Interviewer: The target is a bacterial four helix bundle protein: MSYNLPSHLSDLPVYQKAMDIIMLSRSISTYINHDLSYLNEDGTEDSDIYFSGDIVQQSTNLAPEIINAERERHSDKKHKHLDSLERLTSKLYSNCRRLERSKSNGKDYLPLLRGEIKTFRKLKRNWMLTL

The starting minibinder is: MSEEQIKRQEEFEKELKSIYEQQKKLKKQIEELAEELKKDPNNKKIQRKYNRVKNYFNKTSPALKFMYKENGDPMKDDPEFIEEVAEFIS

Computed backbone of the complex, before any changes:
């Protein structure tokens, strides 16, 4: 989406934080996915591995919703993007809490990601006042 | 652009390339597992690994789509990468 990004969005704090969250989520996910990727001899796997993909998927979609909300002229459609953004943020936070209970040593990085999400929520509230 | 904006853009472009390299490894892994399944179609361990790696690949691939179309430019000196990413995410 940075391909289509006007330069003023790259200066927007909520957008910058969304990009920080993508990068942190990916780094944590890569670590956890590796740690949990082993199959036991009985063919079982740690189901928490699927949440490692979920946090990347959810964080990746934050920026598009910000862009869509900025570009949308109709109040109803704009609010749909903001609602989607809030659902993504809540799901991402919940999945961070789930992964903090995982067996991966990468779990110790999840509080950092939760802190970034809390900051993102503050920046989002301030940004919404300008819409 | 300010020095801060230039640094942030450079970090972003580095991350895009890192994501693409990860997705290439996952895609290669999927292809190798698909070949193993052809040779041993009832192997449940291989089937589970294939499904898991494919699930992760699908969940993590959209990051490339997010960053590719603005300019194609983190890879403008590598036109094969630009073409491959476009086909890969289409």
């Amino acid at each position: 989406m940075s391909y289509n990004l006007p330069s003023h969005l790259s200066d927007l704090p909520v957008y910058q934080k969304a990009m920080d969250i993508i990068m942190l989520s990916r780094s944590i996910s890569t670590y956890i996915n590796h740690d949990l990727s082993y199959l036991n001899e009985d063919g079982t796997e740690d189901s928490d591995i699927y949440f490692s993909g979920d946090i990347v998927q959810q964080s990746t979609n934050l920026a598009p919703e910000i862009i869509n909300a900025e570009r949308e002229r109709h109040s109803d459609k704009k609010h749909k993007h903001l609602d989607s953004l809030e659902r993504l943020t809540s799901k991402l936070y919940s999945n961070c809490r789930r992964l903090e209970r995982s067996k991966s040593n990468g779990k110790d990085y999840l509080p950092l990601l939760r802190g970034e999400i809390k900051t993102f929520r503050k920046l989002k509230r301030n940004w919404m006042l300008t819409l | 652009m300010s020095e801060e904006q230039i640094k942030r853009q450079e970090e972003f472009e580095k991350e895009l390339k890192s994501i693409y390299e990860q997705q290439k490894k996952l895609k290669k892994q999927i292809e190798e597992l698909a070949e193993e399944l052809k040779k041993d179609p009832n192997n449940k361990k291989i089937q589970r690994k294939y499904n898991r790696v494919k699930n992760y690949f699908n969940k993590t691939s959209p990051a490339l789509k997010f960053m590719y179309k603005e300019n194609g430019d983190p890879m403008k000196d590598d036109p094969e990468f630009i073409e491959e990413v476009a086909e890969f995410i289409s």

Designer: Every structure and every change in binding here is predicted, not measured.

Interviewer: So if I introduce F to Y at position 12 of the binder, does binding go down?

Designer: No, it is predicted to hold steady. F12, on the binder's first helix, has no lasting contact with the target. Tyrosine reaches the target's M19 and the binder shifts, but to no clear benefit, so the start remains the running best.

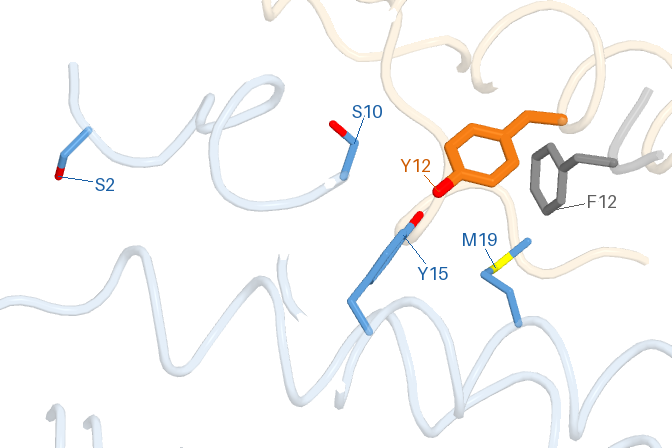
F to Y at position 12 near target Y15 and M19, with the old side chain gray, the new one orange and target residues blue. Dashes in these pictures mark polar contacts in a single prediction; only those that persist from model to model count as bonds in the text.

Interviewer: Is K to Q at position 59 predicted to improve on the running best?

Designer: No, it is a large predicted setback. K59, on the second helix, forms a salt bridge with target D54, hydrogen bonds to the backbone of Y50 and lies against G53 and Q57. With glutamine, no reliable complex emerges, probably because a shorter, neutral side chain cannot replace that charge pairing.

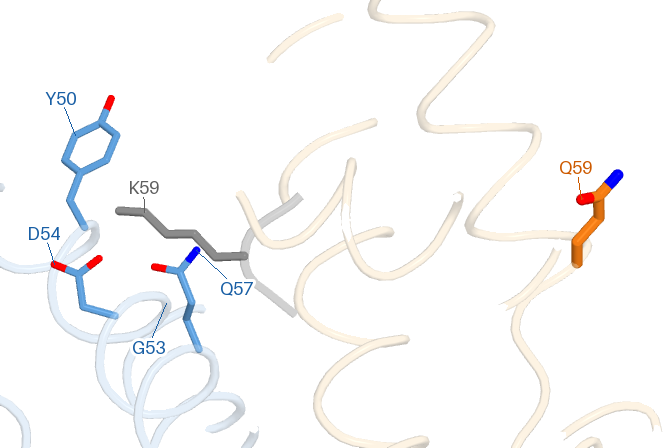
K to Q at position 59, overlaid on the earlier pose, with target Y50, G53, D54 and Q57.

Interviewer: What happens to binding when the binder carries F to I at position 66?

Designer: It is expected to deteriorate sharply. F66, further along the second helix, rests on target P64, while the isoleucine variant cannot be placed with confidence. Both residues are hydrophobic, so the ring's size or flat shape may be what matters.

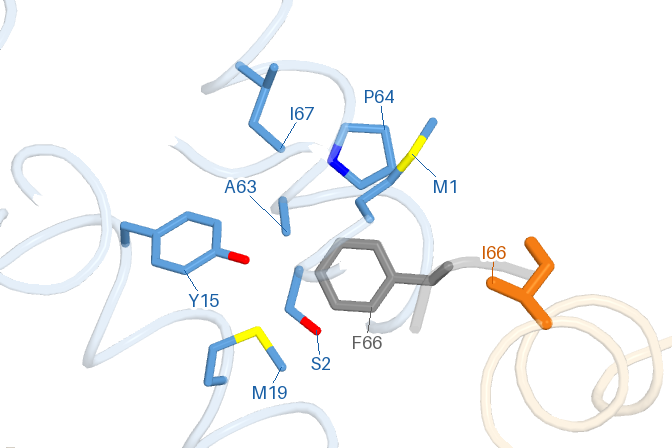
F to I at position 66, overlaid on the earlier pose, with target M19, A63, P64 and I67.

Interviewer: If I introduce E to R at position 11, does binding go down?

Designer: No, predicted binding goes up. E11, on the first helix, has no steady partner. Arginine forms a salt bridge with target D20 and leans on M23 as the binder repositions. Swapping a negative charge for a positive one near an aspartate plausibly explains the gain. R11 is carried forward in the new running best.

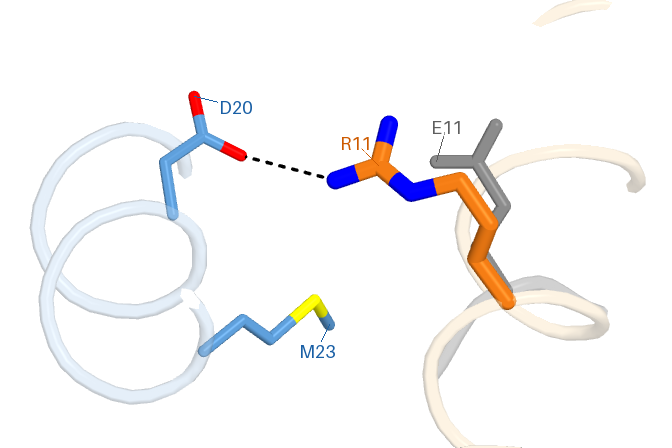
E to R at position 11, with target D20 and M23.

Interviewer: Would E to D at position 15 be an improvement on that?

Designer: No, it is predicted to be far worse. In the running best, E15 on the first helix lies against target M23 and forms a salt bridge with R26. Aspartate leaves the binder without a convincing placement. It keeps the charge but is one carbon shorter, which suggests that reach matters here.

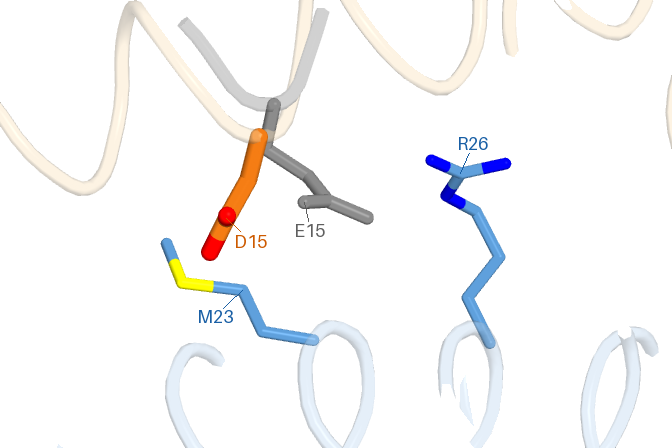
E to D at position 15, overlaid on the earlier pose, with target M23 and R26.

Interviewer: What happens to binding with Q to H at position 22?

Designer: Modelled binding deteriorates. Q22, on the first helix, hydrogen bonds to target R26 and T30, whereas histidine only grazes them. Its rigid ring probably cannot put polar atoms where the flexible glutamine does.

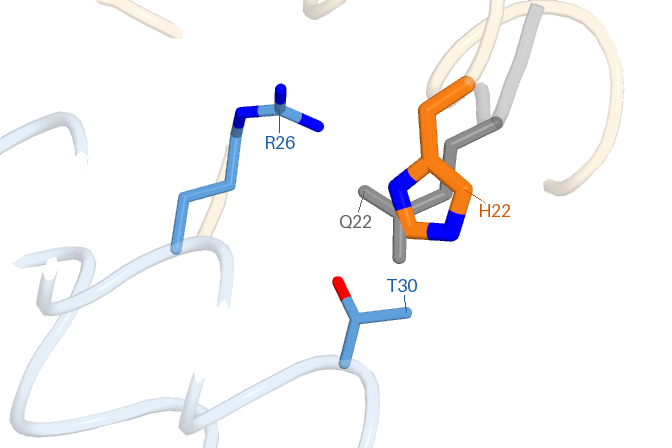
Q to H at position 22, with target R26 and T30.

Interviewer: If I introduce N to L at position 55, does binding go down?

Designer: Yes, it drops steeply in the prediction. Both side chains sit against target Y50 from the second helix, but with leucine the binder moves: its R48 gains contact with target E45, and its K59 loses contact with target Q57. The small polar residue may suit the original seating better, though these contacts do not fully explain so large a loss.

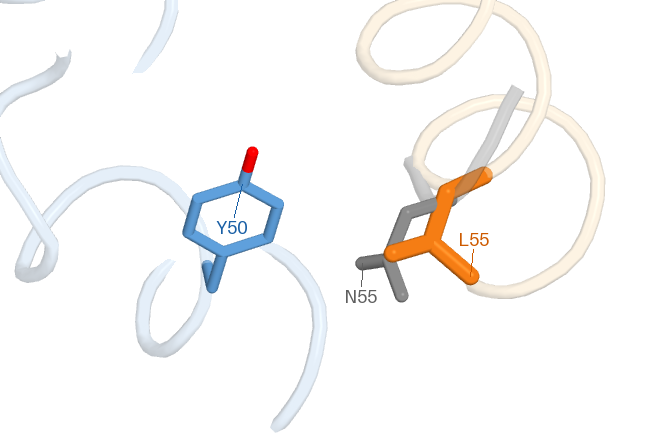
N to L at position 55, with target Y50.

Interviewer: Is P to S at position 62 predicted to beat the running best?

Designer: No, they are roughly equal. P62 only brushes target T60, and serine is similarly faint against Q57 and T60. Removing a proline often steadies a helix, but this substitution in the second helix shows no advantage, so proline stays.

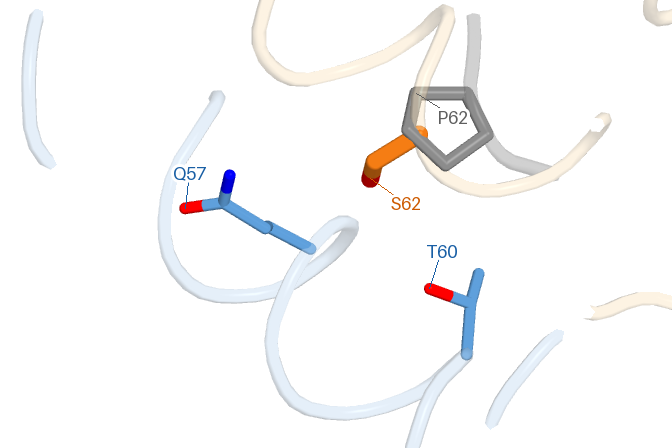
P to S at position 62, with target Q57 and T60.

Interviewer: What happens when the binder carries R to K at position 8?

Designer: Binding is expected to weaken. R8, on the first helix, rests against target Q16. Lysine hardly reaches it, and the binder shifts. Positive charge alone seems not to reproduce the arginine's fit in this design.

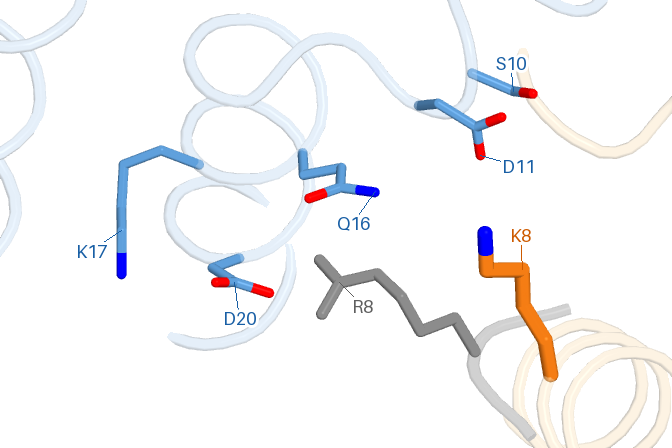
R to K at position 8, with target S10, D11, Q16 and D20.

Interviewer: And if I introduce F to S at position 66, does binding go down?

Designer: Yes, predicted binding falls a long way. In the running best, F66 touches target T60 and P64, and serine keeps only P64. Together with the isoleucine result, that points to a need for a broad hydrophobic ring.

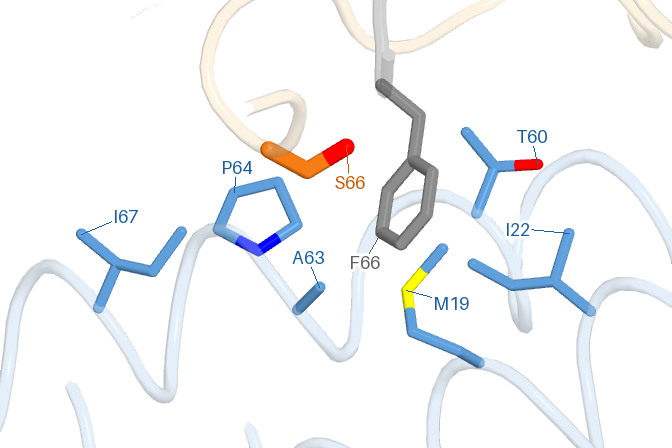
F to S at position 66, with target T60, A63, P64 and I67.

Interviewer: Is F to Y at position 12 an improvement on the running best as it now stands?

Designer: Yes, this time it is a predicted improvement. With R11 in the binder, F12 already lies against target M19 and M23. Tyrosine keeps both contacts, the pose adjusts, and the binder's M67 also meets target M19. The same substitution is neutral in the first step, and R11 is the only difference in sequence, so the arginine probably seats the helix where tyrosine can help. Y12 joins R11 in the running best.

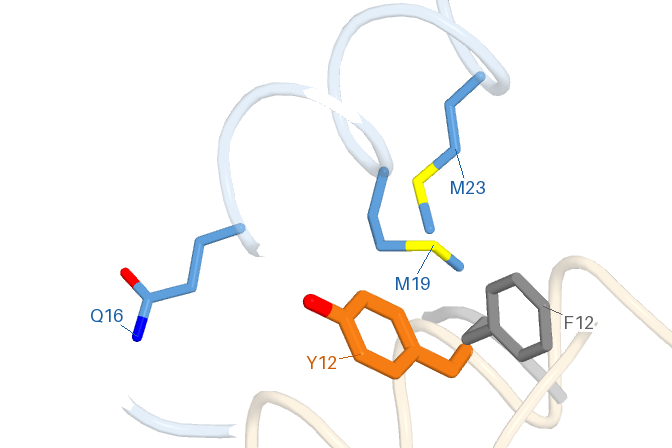
F to Y at position 12, with target Q16, M19 and M23.

Interviewer: What happens to binding with R to L at position 48?

Designer: It is predicted to stay level. R48, on the second helix, hydrogen bonds to the backbone of target G43. Leucine instead nestles against the target's loop residues L39 and E45, with a change in pose. One kind of contact apparently offsets the other, and arginine stays.

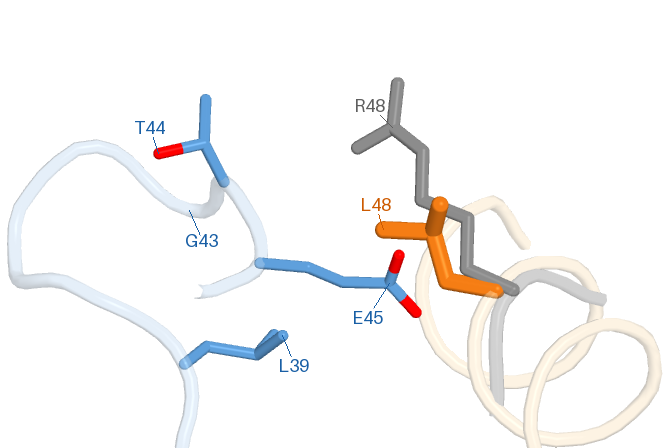
R to L at position 48, with target L39, G43 and E45.

Interviewer: If I introduce K to L at position 59, does binding go down?

Designer: Yes, computed binding drops heavily, and no dependable arrangement of the two chains appears. Leucine can offer neither the salt bridge to target D54 nor the hydrogen bond to the Y50 backbone. A polar and a hydrophobic replacement both fare badly, which suggests that lysine's charged tip is the important part.

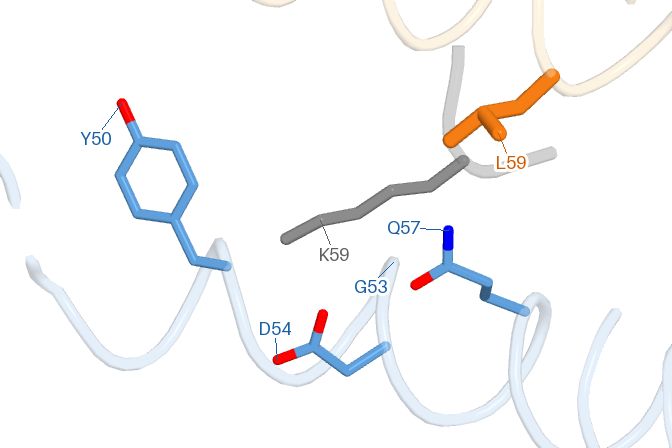
K to L at position 59, overlaid on the earlier pose, with target Y50, G53, D54 and Q57.

Interviewer: Is E to I at position 70 predicted to improve on the running best?

Designer: Yes, it is an improvement. E70, on the second helix, hydrogen bonds to target S10 but sits near the like charge of D11. Isoleucine contacts target M19 instead, and as the binder resettles, its F66 gains target M19, I22 and A63. In exchange, binder R8 loses a hydrogen bond to the target's S10 backbone, and binder R11 leaves target M23. Less repulsion and fuller hydrophobic packing probably outweigh those losses. I70 is carried forward with R11 and Y12.

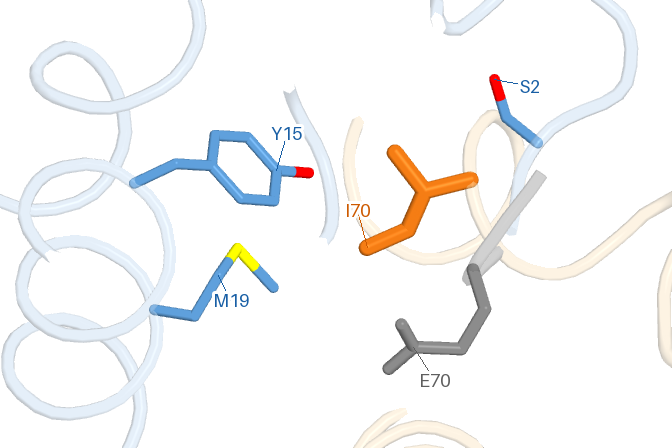
E to I at position 70, with the old binder overlaid on the new pose, near target S2, Y15 and M19.

Interviewer: What happens when the binder carries R to T at position 8?

Designer: Binding is expected to stay level. R8 now forms a salt bridge with target D11 and touches Q16. Threonine does neither, and binder Q5 also loses its hydrogen bond to target D11. However, binder R11 regains target M23 and binder K59 settles against target D54, which may compensate. Since lysine hurts in an earlier design, the value of R8 may depend on its surroundings. The running best is unchanged.

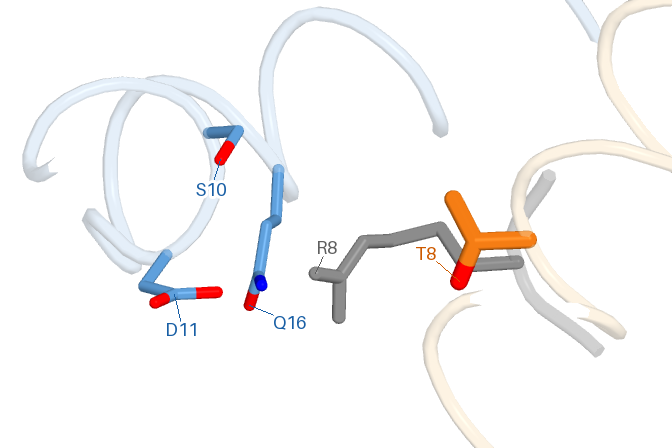
R to T at position 8, with target S10, D11 and Q16.

Interviewer: If I introduce K to L at position 45, does binding go down?

Designer: No, it holds steady in the prediction. K45, on the second helix, leans on target L39, while leucine merely skims G43. That loop contact seems to contribute little, and lysine stays.

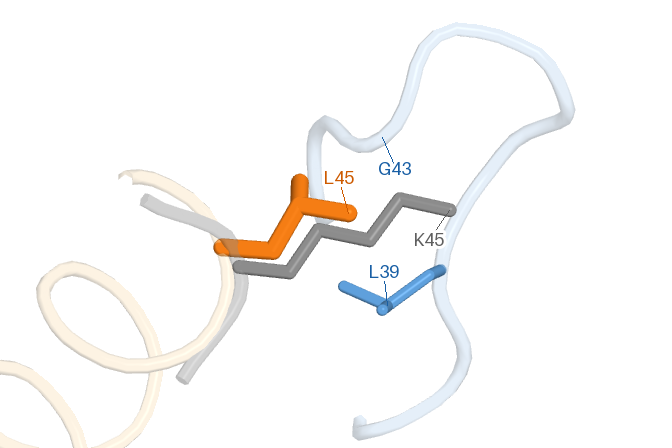
K to L at position 45, with target L39 and G43.

Interviewer: Would P to H at position 62 improve on the running best?

Designer: No, predicted binding is roughly equal. Proline scarcely meets target T60, whereas histidine rests on Q57. Binder K59 gains packing against target D54, but binder R52 loses its packing against target S37. The changes appear to cancel, so the substitution is not kept.

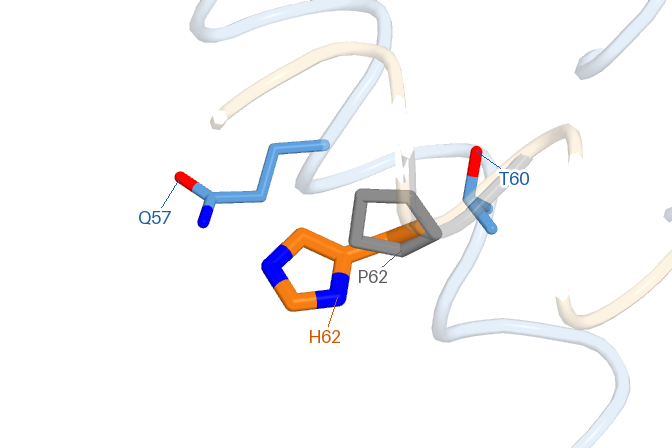
P to H at position 62, with target Q57 and T60.

Interviewer: Which design ranks best overall?

Designer: The one combining E to R at position 11, F to Y at position 12 and E to I at position 70. It is predicted to bind far better than the start, with a confidently modelled interface.

Its sequence is: MSEEQIKRQERYEKELKSIYEQQKKLKKQIEELAEELKKDPNNKKIQRKYNRVKNYFNKTSPALKFMYKINGDPMKDDPEFIEEVAEFIS

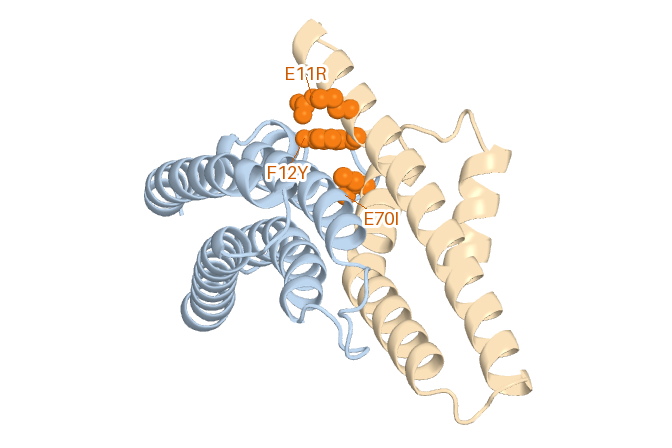
The whole final complex, with the target pale blue, the binder pale orange and the side chains that differ from the start as orange spheres.

Interviewer: So what does this target want from a binder?

Designer: The predictions favor hydrophobic cover around target M19, supplied by binder Y12, F66, M67 and I70. Position 66 does best with its aromatic ring, which also reaches target I22, A63, P64 and I67. Position 70 prefers isoleucine to an acid near target D11, and tyrosine at 12 helps once R11 is present.

They also favor polar side chains of matching charge and reach: arginine at 11 for target D20, glutamate at 15 for target R26, glutamine at 22 for target R26 and T30, and lysine at 59 for target D54. Asparagine is preferred at 55, beside target Y50. Binder R52 and Y56 make hydrogen bonds in both the starting and final designs, though no step tests them.

Positions 45, 48 and 62 tolerate the substitutions tried, while position 8 gives mixed results. The predictions argue against removing the charge at 59, shortening the acid at 15, losing the ring at 66, or placing histidine at 22 or leucine at 55.